Binding a nanobody to a Paenibacillus iron-molybdenum cofactor biosynthesis domain

The surface covered by this nanobody consisted of an exposed β-strand and the helices and loops around it, with hydrophobic side chains lying among charged and polar ones. It belonged to the dinitrogenase iron-molybdenum cofactor biosynthesis domain-containing protein from Paenibacillus. Every structure and binding outcome described here came from computation, and none from experiment.

Target sequence: MKIAFASNGGRTLDCHFGQCTAFAIFEFGEKGYRLLETRTLPVLQEETEECDKFQQRVDQIRDCTVLFVVKIGGDAVKKVLEAGIILLQSEQGSEIVPQLDQLRLMLKERPPLWLVKALNKGK

Starting nanobody sequence: EVQLLESGGGEVQPGGSLRLSCAASGFTFSSYAMSWYRQAPGKQREWVSTISTDGSTDYAESVKGRFTISRDNAKNTLYLQMSSLRAEDTAVYYCARMVRLRVGVIIVLMYDVWGQGTLVTVKP

The predicted pose of the binder on its target:
């Protein structure tokens, strides 16, 4: 499955979903994970309505099953969830690789139903 | 078996009212936030309203003041009271269970269960 991280720097969860300049996209599965690509986002400087801006950002990750963020507003949460994306919220400055390692450990020991369902979506 | 079943849809005149119900079974209903979504033909599914476990409510701007979400935890039932209905409210209405889990410092948010929907048609 694909996992998106809202990250400007590509190493840590360092930005608000509505303000991040990039998504780091990882392939994740039973055999491990790897960075697939970084998807650069346009700067949100126009006076467009926030809901349209959030929809455009969600559209950039529609192929992803999971989105990791540090901060996200309630309107953007609604857009992410209505796209069928599982939202994971971590603390500011959390490193991406440890989050992936934690998910891998959960899958290995006693996988929660949401994680099993997420992996099956990509088959 | 976790199940959600919507009912109460139908045809109504503009300015009319309907009450939708969502019967929940197979889980501790009072422990979950619940939402209504709708999907008009040819459009993306859109959020309508959410009610939290503490009874706090939130609404899409397009329905604010016209729709009221409520829950009866004793009957395991979610409601949507719709009034001042307009043609643009014509859609299939779905209820959904929001999952909020804490895993260490990570918070997981998703809708894991959806009903099959109930059709609301507002006649011209």
């Amino acid at each position: 499955m694909k996992i998106a991280f809202a990250s400007n720097g590509g190493r840590t969860l360092d930005c608000h979903f509505g303000q991040c300049t990039a998504f780091a996209i990882f392939e994740f599965g039973e055999k491990g994970y790897r960075l697939l690509e970084t998807r650069t986002l346009p700067v949100l400087q126009e006076e467009t309505e926030e809901c349209d801006k959030f929809q455009q950002r969600v559209d950039q990750i529609r192929d992803c099953t999971v989105l990791f963020v540090v901060k996200i507003g309630g309107d953007a949460v609604k857009k992410v969830l209505e796209a069928g994306i599982i939202l994971l919220q971590s603390e500011q400055g959390s490193e991406i690789v440890p989050q992936l390692d934690q998910l891998r450990l959960m899958l290995k020991e006693r996988p929660p139903l949401w994680l099993v369902k997420a992996l099956n979506k990509g088959k | 078996e976790v199940q959600l079943l919507e009912s109460g849809g139908g045809e109504v005149q503009p300015g009319g009212s309907l009450r939708l119900s969502c019967a929940a079974s197979g889980f501790t209903f009072s422990s979950y936030a619940m939402s209504w979504y709708r999907q008009a033909p040819g459009k993306q599914r859109e959020w309508v309203s959410t009610i939290s476990t503490d009874g706090s409510t939130d609404y899409a701007e397009s329905v604010k003041g016209r729709f009221t979400i409520s829950r009866d935890n004793a009957k395991n039932t979610l409601y949507l009271q719709m009034s001042s209905l307009r043609a643009e409210d014509t859609a299939v209405y779905y209820c959904a269970r929001m999952v909020r889990l804490r895993v260490g410092v990570i918070i997981v948010l998703m809708y894991d269960v959806w009903g099959q929907g109930t059709l609301v048609t507002v006649k011209p």

Residues were numbered sequentially along each chain, without an antibody numbering scheme. In the starting model, the binder's CDR3 ran alongside the target strand, with backbone hydrogen bonds from binder I107 to target Q89 and from binder L109 to target L87. Side chains of the same loop met target F68, L81, I86, L87, L88, E91, M106 and W114. Outside CDR3, binder Y37, W47 and D58 covered the target helix bearing K78 and E82. Each mutant was built on, and compared with, the best design up to that point, called the parent.

1. Relative to the parent, I106L made the predicted interaction with the target neither stronger nor weaker. The isoleucine in CDR3 had rested against target F68 and L88, whereas leucine lay against S90. These isomers have the same volume and different branching, and the resulting shift in contacts apparently offered no net advantage. The starting design remained the parent.

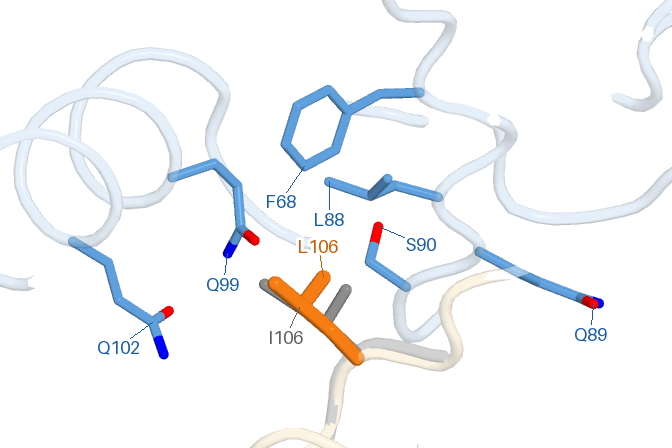
Binder I106L is shown near target F68, L88 and S90, with the old side chain in gray, the new one in orange and target residues in blue. In every panel, a dashed line is a polar contact in that particular model; only those that persist from model to model count as bonds in the text.

2. The computed outcome of V105T for engagement of the target was an improvement. Both valine and threonine at this CDR3 position touched E91, in a target loop. Threonine keeps the branched shape but replaces a methyl with a hydroxyl, which may suit an acidic neighbor better, although no new hydrogen bond appeared. V105T was carried forward.

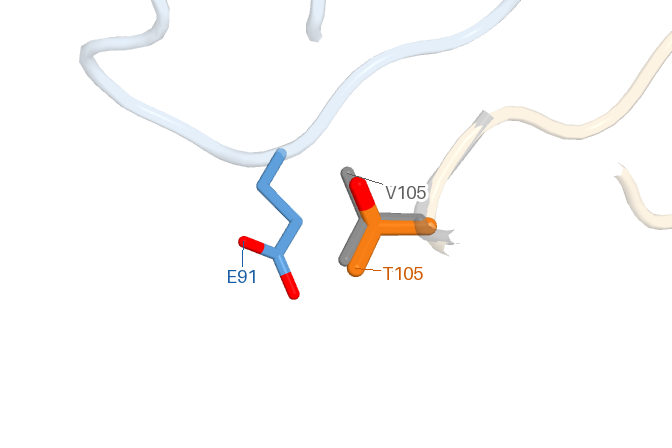
Binder V105T is shown beside target E91.

3. Once Y111R was in the sequence, the expected affinity was lower. Tyrosine, late in CDR3, had leaned on L81 in a target helix. Arginine kept that contact, reached target E82 and formed a hydrogen bond to the L81 backbone, so the contacts alone did not explain the loss. Confining a long, flexible, charged side chain may have cost more than these additions returned. The parent kept Y111.

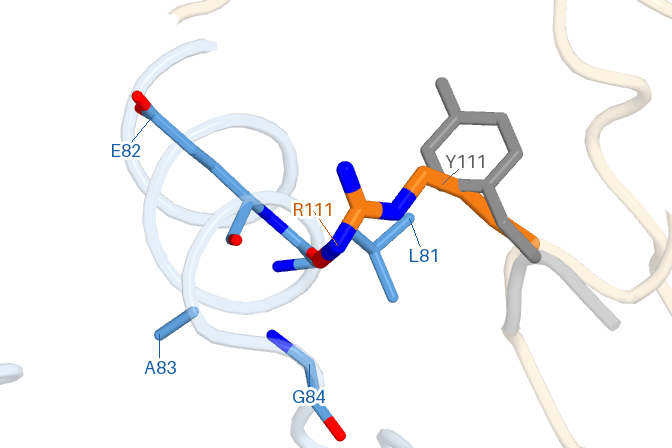
Binder Y111R is shown with target L81, E82, A83 and G84.

4. Carrying I106W, the binder formed a modelled interaction that was stronger than that of the parent. In this parent, isoleucine had touched only target L88. Tryptophan spread across F68, L88 and S90 and reached the target's helical residues Q99, Q102, L103 and M106, forming a hydrogen bond to Q99. The broad indole ring probably filled a hollow between strand and helix that isoleucine and leucine were too small to span. I106W joined V105T in the parent.

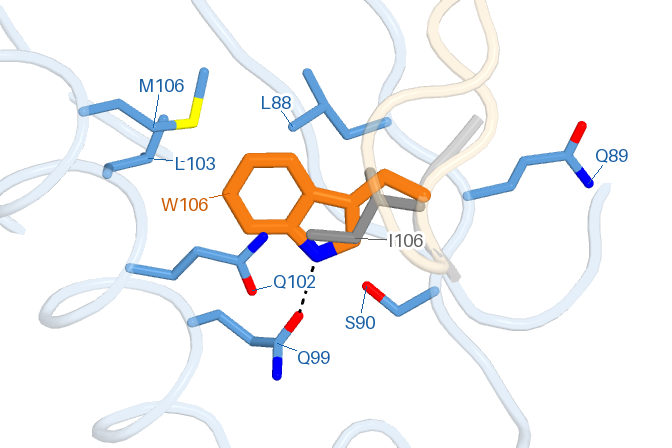
Binder I106W is shown among target L88, S90, Q99, Q102, L103 and M106.

5. With Y111W, the design was predicted to rank far below the parent as a binder. Tryptophan lay against target L81, just as tyrosine had, and found no additional partner. The unchanged contact gave no clear cause, but the larger rigid ring may have been hard to accommodate beside the helix. The mutation was dropped.

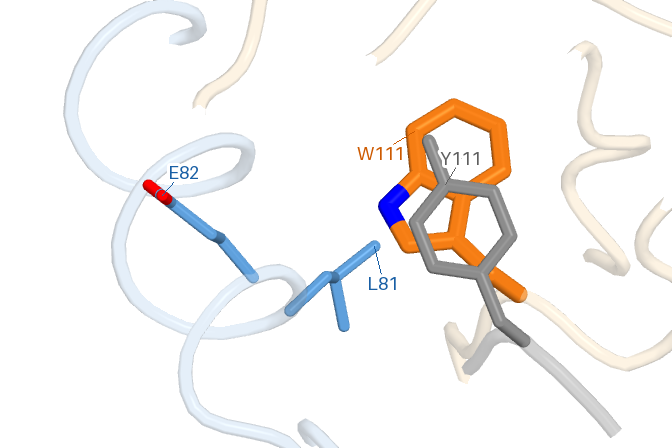
Binder Y111W is shown next to target L81 and E82.

6. Compared with the parent, V108R made the computed interaction much weaker. Valine, between the CDR3 residues that paired with the target strand, had contacted target L88. Arginine reached I86 and W114 as well, but the interface shifted around it. Binder Y37, Q44 and T105 lost their respective contacts with target E82, R62 and E91, while binder T50 met target K78 and binder V103 met target W114. Binder D58 also came close to the similarly charged target D75. Forcing a long, charged side chain into a hydrophobic patch probably disturbed the whole fit, and V108 stayed.

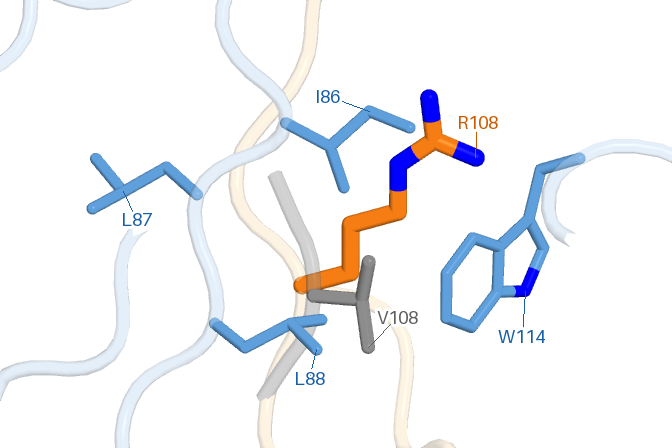
Binder V108R is shown with target I86, L87, L88 and W114.

7. For engagement of the target, the predicted outcome of L101F was essentially no change. Leucine at this CDR3 position had only grazed target W114, while phenylalanine settled against it. Aromatic rings often pack well together, but this contact may have been too peripheral to matter. The parent kept L101.

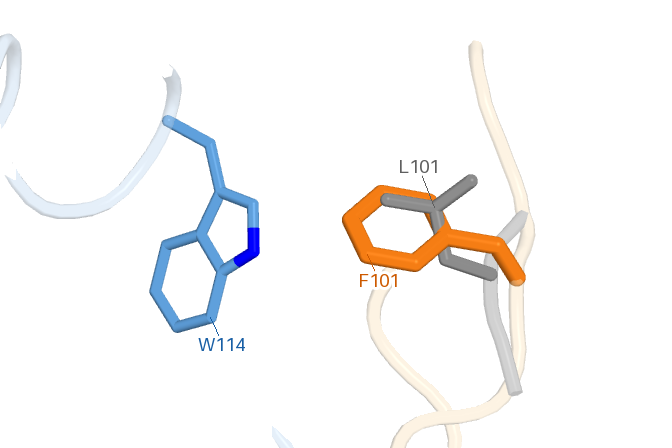
Binder L101F is shown beside target W114.

8. Once Y111L was in place, the predicted affinity was higher. Leucine touched target L81, as tyrosine had, so the gain involved no new partner. Taken with the arginine and tryptophan mutants, the result suggested that a smaller side chain sat more comfortably against this helix. Y111L was carried forward with V105T + I106W.

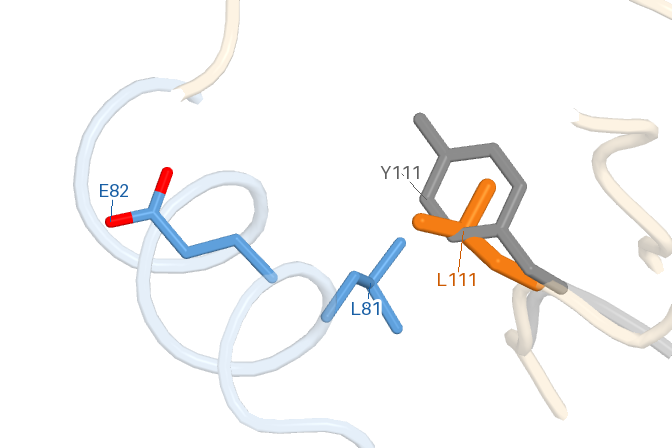
Binder Y111L is shown with target L81 and E82.

9. Carrying M110K, the binder formed an interaction computed to be far weaker than the parent's. Methionine in CDR3 had lain against target I86 and W114, and lysine met the same residues. The side chains are similar in length, but lysine ends in a charge that is costly to shield from water, a likely problem on this nonpolar patch. Binder D58 also approached target D75, possibly adding repulsion. M110 was retained.

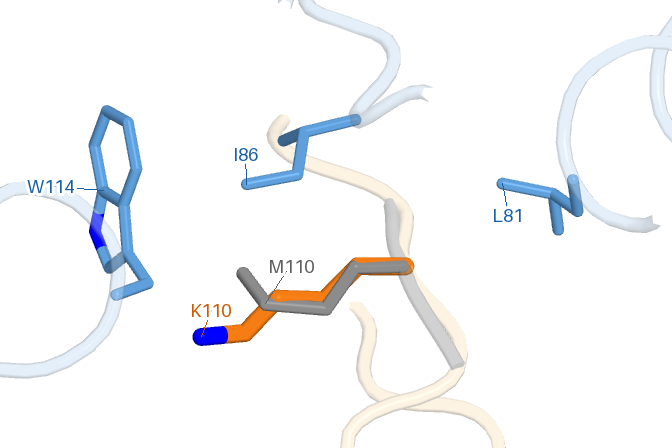
Binder M110K is shown near target L81, I86 and W114.

10. With L109V, the design was expected to rank alongside the parent as a binder. Both residues at this CDR3 position touched target L87 and made a main-chain hydrogen bond with it, and valine also contacted target L81. Valine is well suited to β-strands, and the shorter side chain seemed sufficient to support the pairing. The parent kept L109.

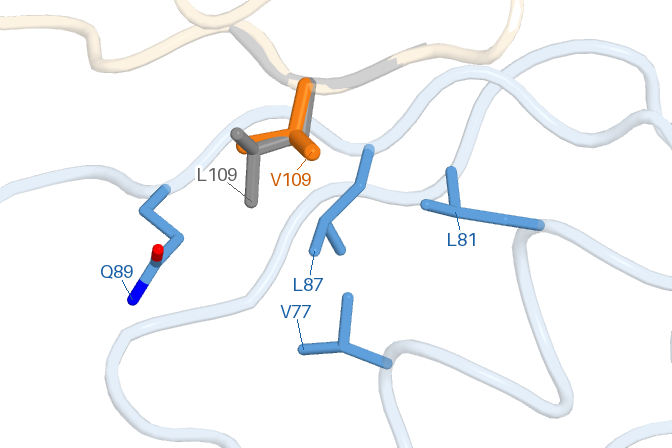
Binder L109V is shown among target V77, L81, L87 and Q89.

11. Relative to the parent, L111F weakened the modelled interaction. Phenylalanine preserved leucine's contact with target L81, and binder L109 gained a contact with that residue too, so no lost partner accounted for the decline. The result fitted the idea that aromatic rings were too bulky here, since tyrosine and tryptophan had also fared less well. L111 stayed.

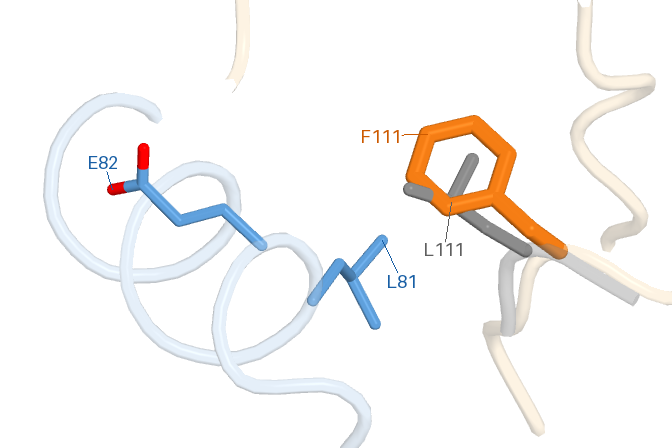
Binder L111F is shown beside target L81 and E82.

12. The predicted outcome of W106S for engagement of the target was a large loss. Serine formed a hydrogen bond to target S90 but gave up tryptophan's packing, from F68 and L88 across to L103 and M106, along with the bond to Q99. A small polar group presumably left the hollow mostly empty. W106 was retained.

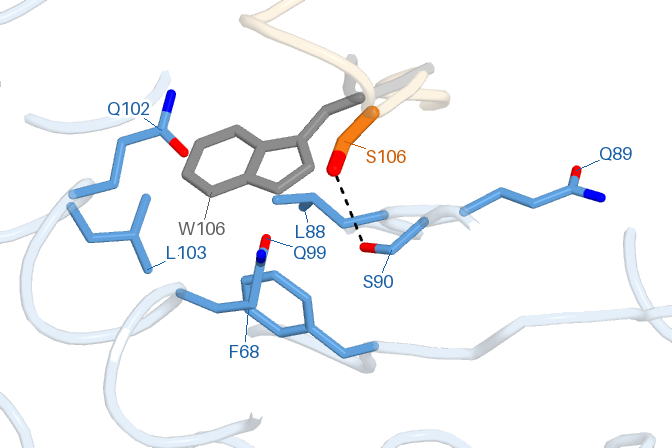
Binder W106S is shown with target F68, L88, S90, Q99, Q102 and L103.

13. Once L111D was in the sequence, the computed affinity was about the same. Aspartate made only glancing contact with target L81, where leucine had packed against it. Because a charged residue with so little contact did as well, leucine's advantage over tyrosine probably came more from removing bulk than from hydrophobic packing. The parent kept L111.

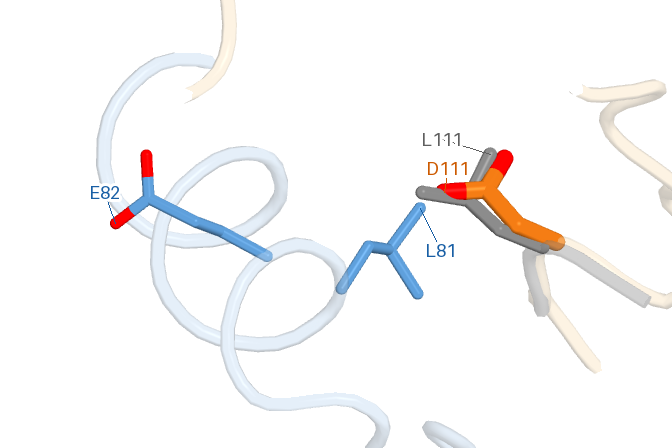
Binder L111D is shown next to target L81 and E82.

14. Carrying W106K, the binder formed a predicted interaction much weaker than that of the parent. Lysine still touched target F68 and S90 and made hydrogen bonds to Q99 and Q102, but it lost target L88, L103 and M106. A thin, flexible chain could reach the polar groups, yet apparently could not replace the nonpolar face of the indole. The mutation was discarded.

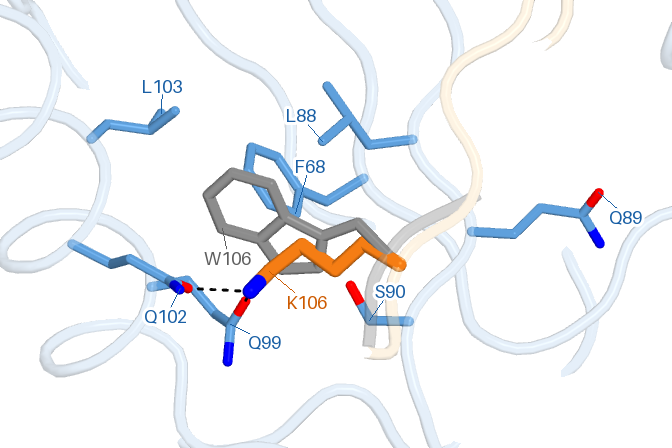
Binder W106K is shown among target F68, L88, S90, Q99, Q102 and L103.

15. With V108P, the design ranked far below the parent in predicted binding. Valine had contacted target L88 and W114 in this parent, but the mutant could not be placed reliably on the target, so its contacts were unknown. Proline lacks an amide hydrogen and restricts the backbone, and it may have distorted the CDR3 segment that paired with the target strand. V108 stayed.

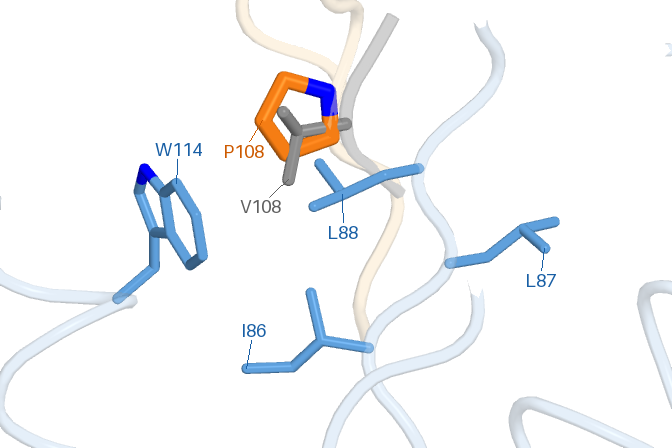
Binder V108P is shown with target I86, L87, L88 and W114.

16. Relative to the parent, I107N left the computed interaction neither stronger nor weaker. Asparagine kept the backbone hydrogen bond between this CDR3 position and target Q89. Nearby, binder L109 gained contact with target L81, while binder V108 lost contact with target W114. An interaction made through the main chain would explain why a polar side chain could stand in for a hydrophobic one. The parent kept I107.

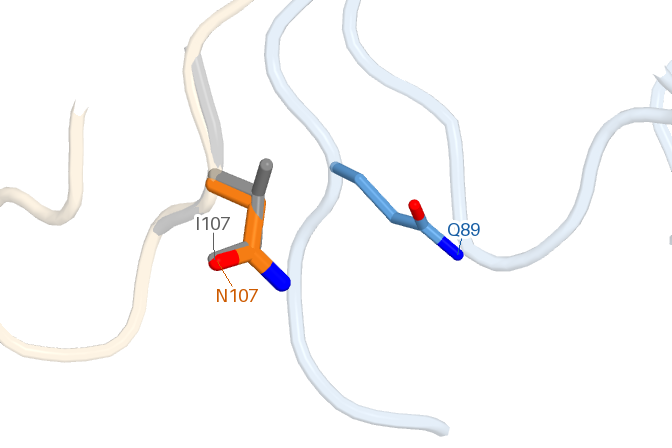
Binder I107N is shown beside target Q89.

17. The modelled outcome of I107M for engagement of the target was no appreciable change. The backbone bond to target Q89 persisted, although binder L109 no longer packed against target L87. Branched, polar and long flexible side chains had now performed alike, which suggested that the side chain at this position contributed little. The mutation was not carried forward.

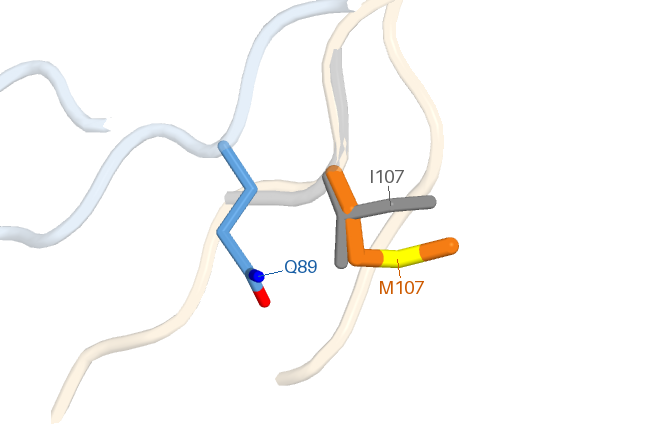
Binder I107M is shown next to target Q89.

18. Once L109Y was in the sequence, the expected affinity was lower. Tyrosine retained leucine's packing and backbone bond with target L87 and added contact with L81. Valine had made the same contacts without penalty, so the likely difficulty was fitting a large, hydroxyl-bearing ring between the target's strand and helix. L109 was retained.

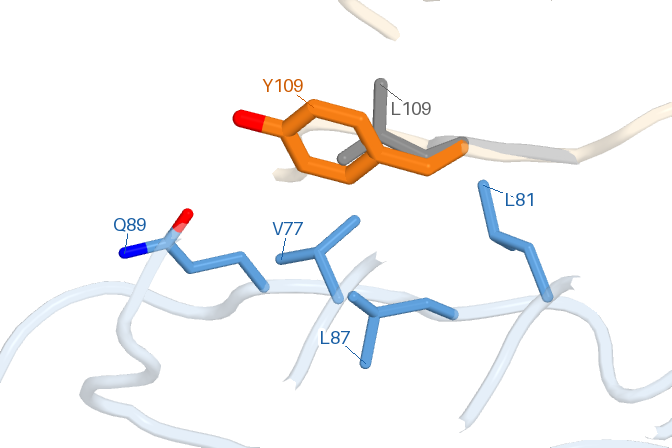
Binder L109Y is shown among target V77, L81, L87 and Q89.

The best design of the series carried V105T + I106W + Y111L. Its predicted binding ranked far above that of the starting nanobody, and its interface was modelled with moderate confidence.

Final nanobody sequence: EVQLLESGGGEVQPGGSLRLSCAASGFTFSSYAMSWYRQAPGKQREWVSTISTDGSTDYAESVKGRFTISRDNAKNTLYLQMSSLRAEDTAVYYCARMVRLRVGTWIVLMLDVWGQGTLVTVKP

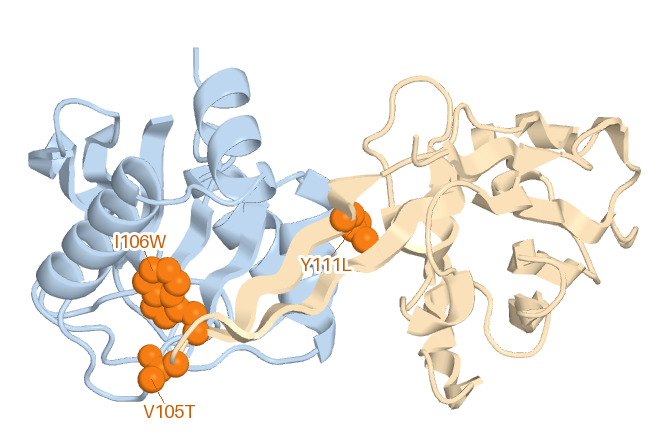
The whole final complex is shown with the target in pale blue, the binder in pale orange and the side chains that differ from the start as orange spheres.

The predictions favored a binder whose CDR3 paired with the target strand through the backbones of binder positions 107 and 109 and covered the neighboring hydrophobic surface. At binder position 106 they favored tryptophan, which spanned from target F68 and L88 to the helix bearing Q99 and L103. They also favored nonpolar side chains at binder positions 108 and 110, where valine and methionine together covered target I86, L88 and W114. Binder position 109 did best with leucine or valine, position 111 with a modestly sized residue such as leucine or aspartate, and position 105 with threonine beside target E91. Binder positions 101 and 107 tolerated the replacements tried.

Outside CDR3, binder Y37 and W47 lay against the helix bearing target K78 and E82, binder D58 formed a salt bridge with K78, and binder Q44 made hydrogen bonds to target Q55 and R62, though no mutant tested their importance. In the binder, the predictions argued against serine or lysine at 106, positive charge at 108 or 110, proline at 108, tyrosine at 109, and aromatic rings or arginine at 111.